# Mutational analysis of a nanobody designed against ribosomal protein uL24

A leucine on a β-strand, within a surface rich in polar and charged side chains, was the most distinctive residue of the site examined on large ribosomal subunit protein uL24 from Cytomitobacter. All structures and binding outcomes below came from computation, and none from experiment.

Target sequence: MNAINLRIKMGDVVIITNGKDKGASGKISLIDKKNMRVIVEGLNMQTMHQKPTNTAQGGIIKREKSMHVSNVAHIENGKPSKTKYVFKNDKKVLVFRKSEKEVRS

Starting nanobody sequence: QVQLVETGGGLVQPGGSLRLSCAASGFTFSDYGMGWARQVPGKGLEWVSYITSDGNTRYQDSVKGRFTISRDNAKSTVYLQMNSLKPEDTAVYYCATGDTIDDFFGFTGSWGQGTQVTVSS

Computed backbone of the complex, before any changes:
Amino acid sequence: MNAINLRIKMGDVVIITNGKDKGASGKISLIDKKNMRVIVEGLNMQTMHQKPTNTAQGGIIKREKSMHVSNVAHIENGKPSKTKYVFKNDKKVLVFRKSEKEVRS
Amino acid sequence: QVQLVETGGGLVQPGGSLRLSCAASGFTFSDYGMGWARQVPGKGLEWVSYITSDGNTRYQDSVKGRFTISRDNAKSTVYLQMNSLKPEDTAVYYCATGDTIDDFFGFTGSWGQGTQVTVSS
């Protein structure tokens, strides 16, 4: 697995392919390449219990939990779509496999 | 033993700027993401900004465009440049880290003692 060279970038719109939010789409707001995880705005919302500490008040919070990159895909026409790299003007550009349109315009 | 020490807080006028620093020790700094959270007196913690080990950043909507997080792995230090400060930015600011980004955003990681930022005329 060539995890360090992820195809996704900050700001890409992705669709969730597994789990509770399957079929929902959203914008990537954080990529953690070390752990192969992403945060997608407004998705994978979870209730967390934070215990009190010397520096923080405890309680119940609700926020986006990260998800593994294998659970997201680039979206084209409302569907998860596979991508590939091609070269344009000696630069590597990410395109959708079938349409060959650029993922980022 | 993870240690995080924040500096750079103080009193500043609205519209002013401050730069916070957080010196980290006790772990391999370059392998972990770092973040800033803040606490207004009498209220809970809220996250402010996060930077991954490879430099990807995220900002709370209320500070986006005004605050900039950065890191210097050679110095094991994370920074928060705060511009166009508003009275509602008044808080104790904490530096934090954890094994995963969920540790930071869930406030379950390691964090420092905090530095006071007061924005008042």

Residues were numbered sequentially along each chain, without an antibody numbering scheme. In the starting model, that leucine, target Leu30, was surrounded by nanobody Tyr50, Thr52 and Arg58 from the CDR2 loop and by Ile101 and Phe105 from CDR3. Each candidate was made from, and compared with, the best design so far, called the template.

## 1. D102Y

The CDR3 mutation D102Y lowered predicted affinity. Asp102 had rested against target Lys65 and hydrogen-bonded to both the backbone and the side chain of target Ser66. The candidate could not be placed reliably on the target, but a bulky, neutral tyrosine probably failed to reproduce the polar contacts of a short carboxylate.

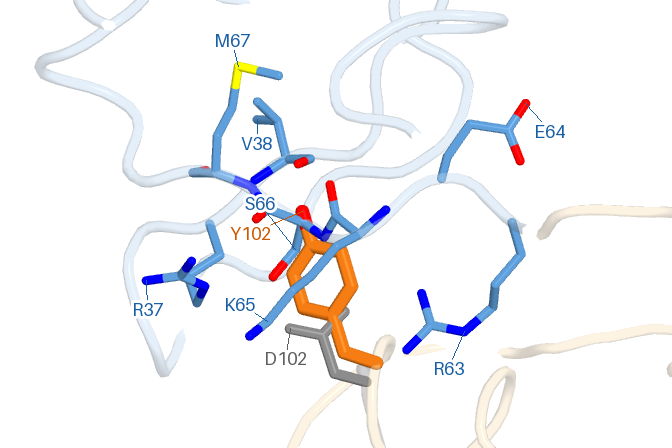
D102Y is overlaid on the template's pose near target Lys65 and Ser66, with the old side chain in gray, the new one in orange and target residues in blue. Here and below, any dashes link polar atoms that lie close in one sampled model; only those that persist from model to model count as bonds in the text.

## 2. N56L/F105M

Predicted affinity was also lower for N56L/F105M. In CDR2, Asn56 had contacted target Met10 and hydrogen-bonded to the backbone of target Ile31, while Phe105 in CDR3 had covered target Leu30 and Ile39. No dependable pose emerged. The loss of the amide, the aromatic ring or both could have been responsible.

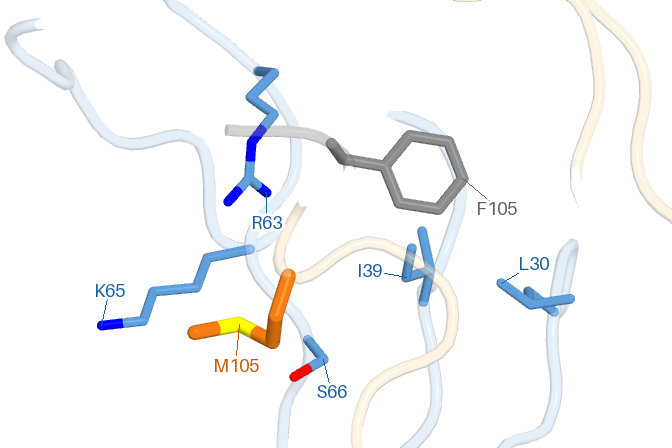
F105M is superimposed on the template's pose beside target Leu30, Ile39 and Arg63.

## 3. I101G

With I101G in CDR3, predicted affinity was much lower, and the starting design remained the template. Ile101 had lain against target Leu30, Asp32, Ile39 and Ser66. The candidate's binding mode was uncertain, but glycine presumably left this central patch uncovered and made the loop more flexible.

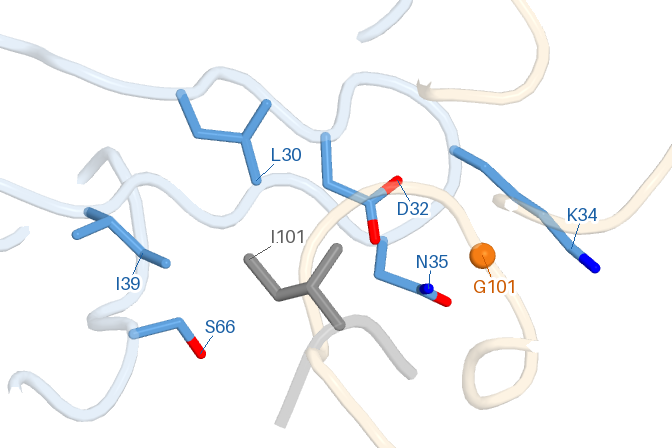
I101G is laid onto the template's pose among target Leu30, Asp32, Ile39 and Ser66.

## 4. D99N/I101P

The CDR3 pair D99N/I101P gave higher predicted affinity and became the template. Asn99, like the aspartate before it, only grazed target Asn35. Pro101 retained contact with target Leu30 and Asp32 but not Ile39 or Ser66, and nanobody Phe105 no longer reached Leu30.

This reduced packing did not explain the gain. Proline may have stiffened the loop while still offering a nonpolar surface, or removing the charge at position 99 may have helped. Neither mutation was tested alone.

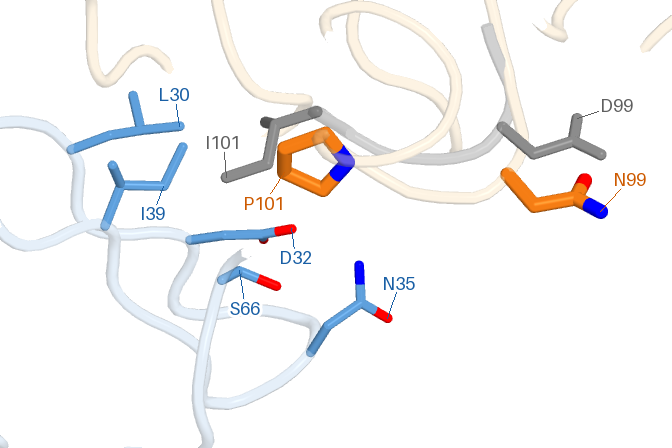
D99N/I101P is shown with target Leu30, Asp32, Asn35 and Ile39.

## 5. T57H

T57H left predicted affinity about the same and was not carried forward. At this CDR2 position, threonine and histidine alike made only glancing contact with target Met10, Ser29 and Leu30, suggesting that neither side chain contributed much.

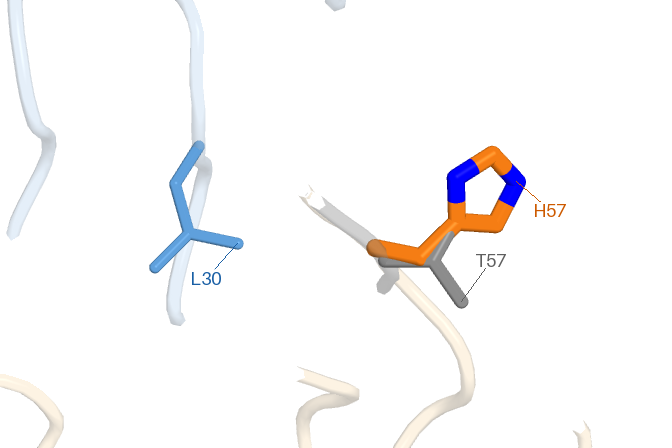
T57H is shown next to target Leu30.

## 6. F105V

Much lower predicted affinity followed from F105V. In the template, this CDR3 phenylalanine had leaned on target Ile39, and no reliable pose was found for the candidate. Valine is also hydrophobic, so the position appeared to need more than nonpolar character, perhaps the reach or flat face of the ring.

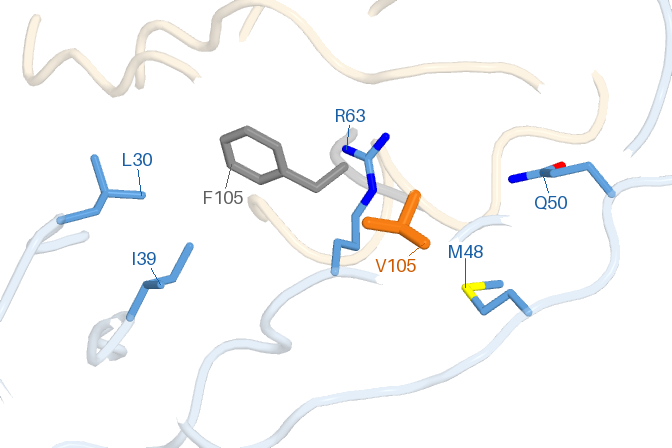
F105V appears with target Leu30, Ile39, Gln50 and Arg63.

## 7. D31Y

Predicted affinity was essentially unchanged by D31Y in CDR1, and the template kept its aspartate. Both residues hydrogen-bonded to target Lys34 through their own backbone. A main-chain contact can survive a large change of side chain, which probably accounted for the tolerance.

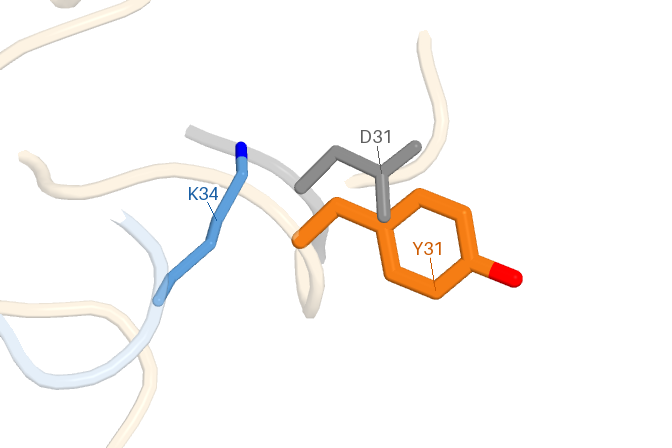
D31Y is drawn beside target Lys34.

## 8. D54F

The CDR2 mutation D54F made predicted affinity much lower. Asp54 had formed a salt bridge with target Lys33 in the starting design, but in the template it only brushed target Ile31 and Lys33. These light contacts did not account for so large a loss, and the candidate had no trustworthy pose. A large hydrophobic ring may have been poorly suited to this charged edge of the site.

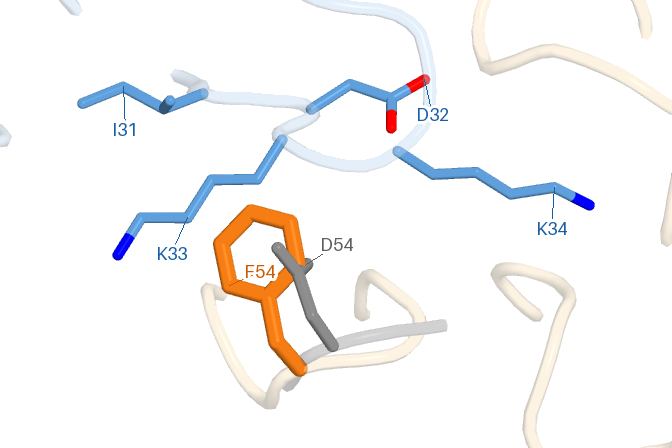
D54F is shown alongside target Ile31, Asp32, Lys33 and Lys34.

## 9. R58L

Predicted affinity was higher with R58L in CDR2, which joined D99N/I101P in the template. Arg58 had hydrogen-bonded to target Ser29, formed a salt bridge with Glu64 and lain across Ser29, Leu30 and Ile39. Leu58 kept only the packing against Ser29 and Leu30.

Elsewhere, nanobody Asn56 regained its hydrogen bond to the backbone of target Ile31, and the backbone of nanobody Asn99 bonded to target Asn35. Pro101 took over from Phe105 in contacting target Ile39. A compact nonpolar side chain beside target Leu30 may have let the loops settle more favorably, outweighing the lost polar contacts.

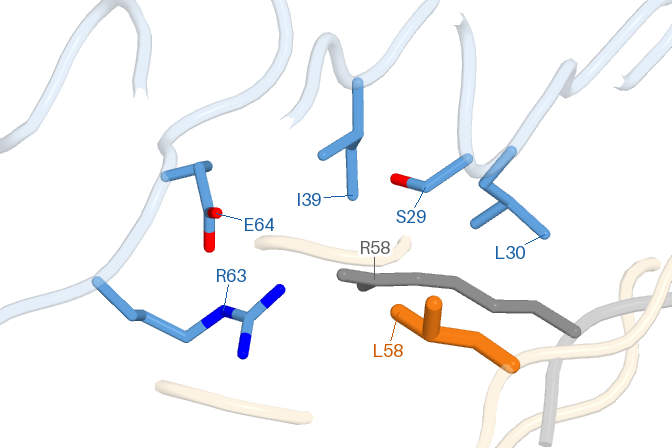
R58L is shown with target Ser29, Leu30, Ile39 and Glu64.

## 10. T52S/D102A

The T52S/D102A candidate had much lower predicted affinity than the new template. Thr52 in CDR2 had sat against target Leu30 and Asp32. Asp102 in CDR3 had contacted target Lys65 and Ser66, with hydrogen bonds to the latter. The candidate could not be positioned with confidence. Removal of the carboxylate was a plausible cause, consistent with D102Y, although the missing threonine methyl group could also have mattered.

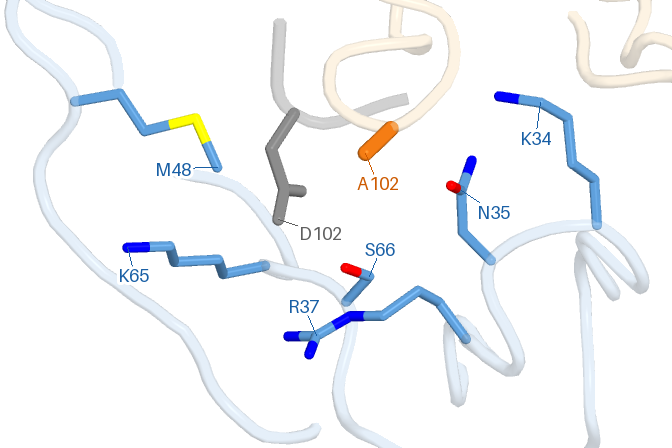
D102A is overlaid on the template's pose near target Arg37, Lys65 and Ser66.

## 11. Y50R/L58F

Combining two CDR2 mutations in Y50R/L58F greatly lowered predicted affinity. Tyr50 and Leu58 had both pressed against target Leu30, and Leu58 also against target Ser29. Without a credible pose, the cause could only be inferred: arginine may have brought a charge too near the hydrophobic center, or phenylalanine may have crowded it.

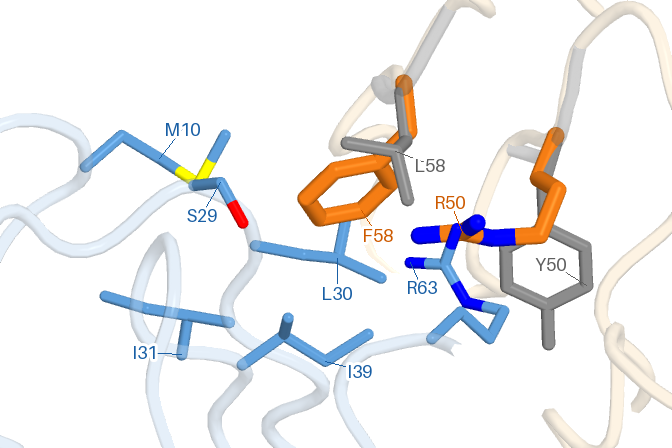
Y50R/L58F is superimposed on the template's pose around target Ser29, Leu30 and Ile39.

## 12. F105N

For F105N, predicted affinity was far lower. In this template, Phe105 lay against target Arg63, and its backbone hydrogen-bonded to target Gln50. The candidate's placement was unresolved. Asparagine could in principle have kept the backbone bond, so the result, like that of F105V, pointed to a need for a large nonpolar side chain.

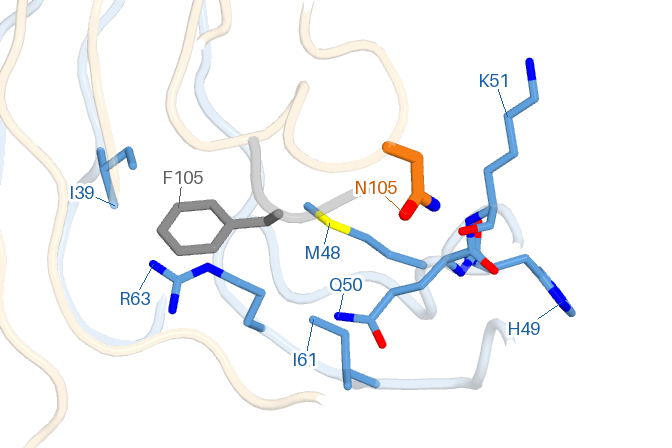
F105N is laid onto the template's pose near target Met48, Gln50, Ile61 and Arg63.

## 13. S53N/F107I

S53N/F107I resulted in much lower predicted affinity. Position 53 in CDR2 stayed at the fringe of target Lys34, and Ile107 in CDR3 contacted target Gln50 as Phe107 had. Nanobody Asp102 lost its packing against target Ser66, while framework Gln39 gained contact with target Ala56. Nanobody Asp54 was also no longer close to the like charge of target Asp32. These modest, mixed changes explained neither the size of the loss nor which mutation caused it.

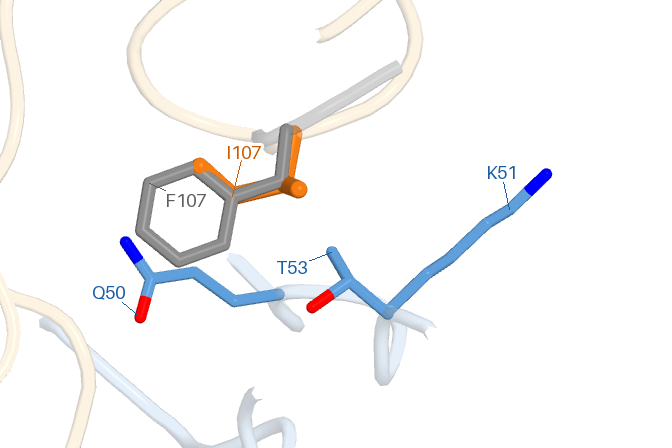
F107I appears with target Gln50, Lys51 and Thr53.

## 14. G106Y

Predicted affinity was sharply lower after G106Y in CDR3. Gly106 had formed a backbone-to-backbone hydrogen bond with target Lys51, whereas Tyr106 merely skimmed target Gln50, and the nanobody shifted on the target. Framework Gln39 gained packing and a hydrogen bond at target Gln57, and nanobody Trp47 met target Arg63. In CDR2, however, Asp54 and Asn56 lost their packing against target Lys33 and Met10, respectively. Glycine probably allowed a close approach of the main chains that tyrosine prevented.

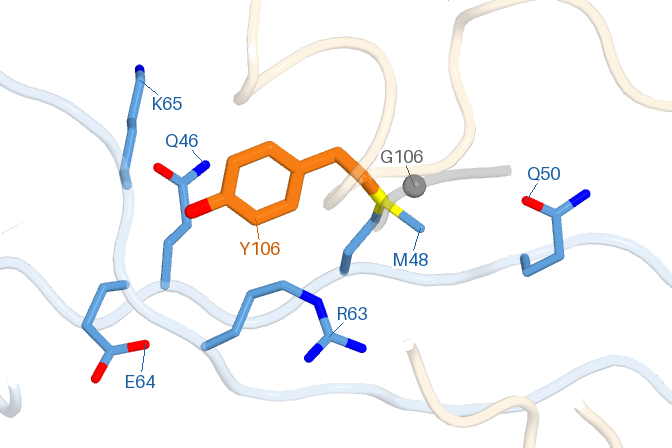
G106Y is drawn with target Met48, Gln50 and Arg63.

## 15. T57I/F105L

The pair T57I/F105L yielded lower predicted affinity. Ile57 remained peripheral to target Met10, Ser29 and Leu30. Leu105 still contacted target Arg63 but lacked the backbone hydrogen bond to target Gln50, and nanobody Pro101 lost its contact with target Ile39.

The framework contacts also rearranged. Gln39, Trp47 and the backbone of Leu45 engaged target Ala56, Arg63 and Gln50, respectively, while Leu45 and Tyr94 came away from target Ala56 and Thr55. Leucine may have been only a partial substitute for phenylalanine, although an effect of T57I could not be excluded.

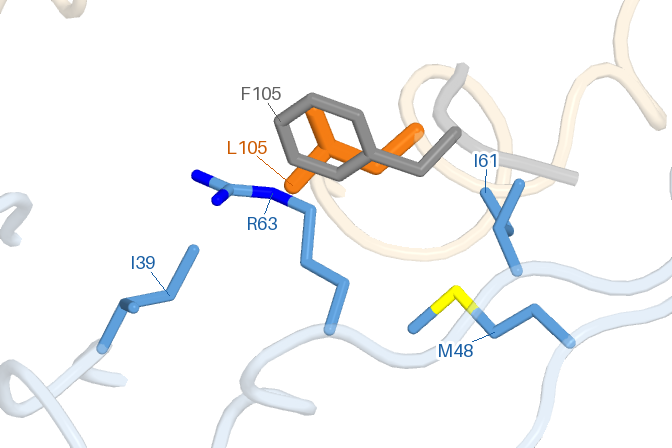
F105L is shown among target Ile39, Met48, Ile61 and Arg63.

## 16. T100S/D102Q

With T100S/D102Q in CDR3, predicted affinity was far lower than the template's. Thr100 had rested on target Asn35, and Asp102 had engaged target Lys65 and Ser66. No well-defined complex was obtained. Glutamine can form hydrogen bonds but is longer than aspartate and uncharged, so it may have fitted poorly at Ser66. Its effect was not separated from that of T100S.

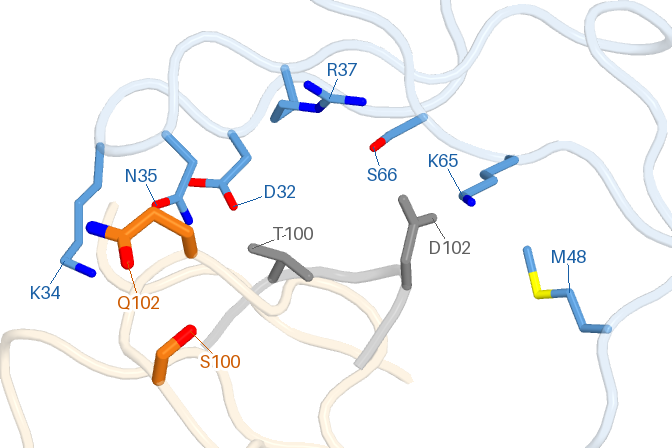
T100S/D102Q is overlaid on the template's pose near target Asn35, Lys65 and Ser66.

## The final design and the preferences of the site

The best design was candidate 9, which carried R58L/D99N/I101P. Its predicted affinity was much higher than that of the starting nanobody, and its interface was modelled with moderate confidence.

Final nanobody sequence: QVQLVETGGGLVQPGGSLRLSCAASGFTFSDYGMGWARQVPGKGLEWVSYITSDGNTLYQDSVKGRFTISRDNAKSTVYLQMNSLKPEDTAVYYCATGNTPDDFFGFTGSWGQGTQVTVSS

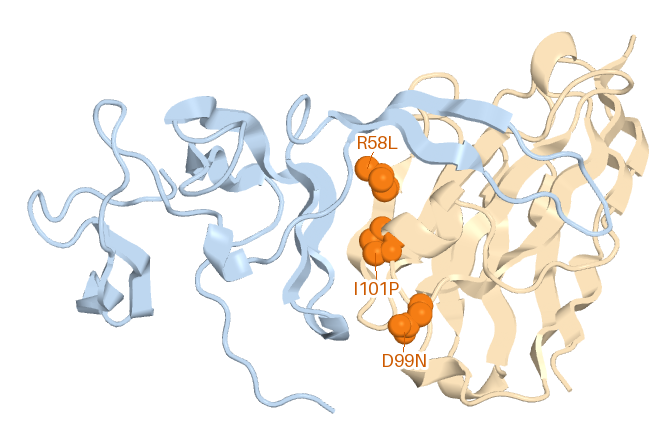
The whole final complex is shown with the target in pale blue, the nanobody in pale orange and the side chains of R58L/D99N/I101P as orange spheres.

The predictions favored an uncharged, largely nonpolar cover over target Leu30, supplied by nanobody Tyr50, Thr52, Leu58 and Pro101. Leucine was preferred to arginine at position 58 despite the loss of a salt bridge, and proline at 101 was favored in combination with Asn99. Around this center, the models favored a short, acidic side chain at 102 to bond with target Ser66, a large aromatic one at 105 against target Arg63, and glycine at 106 to meet the backbone of target Lys51. Every candidate that replaced Asp102 or Phe105 had lower predicted affinity.

The single changes to avoid, according to the predictions, were glycine at nanobody position 101, a small or polar residue at 105, and a bulky aromatic ring at 54, 102 or 106. Mutations at 50, 52, 53, 56, 100 and 107, and phenylalanine at 58, were disfavored only in pairs, so their individual costs remained uncertain. Positions 31 and 57, which met the target through the backbone or only lightly, accepted tyrosine and histidine, respectively, without predicted benefit.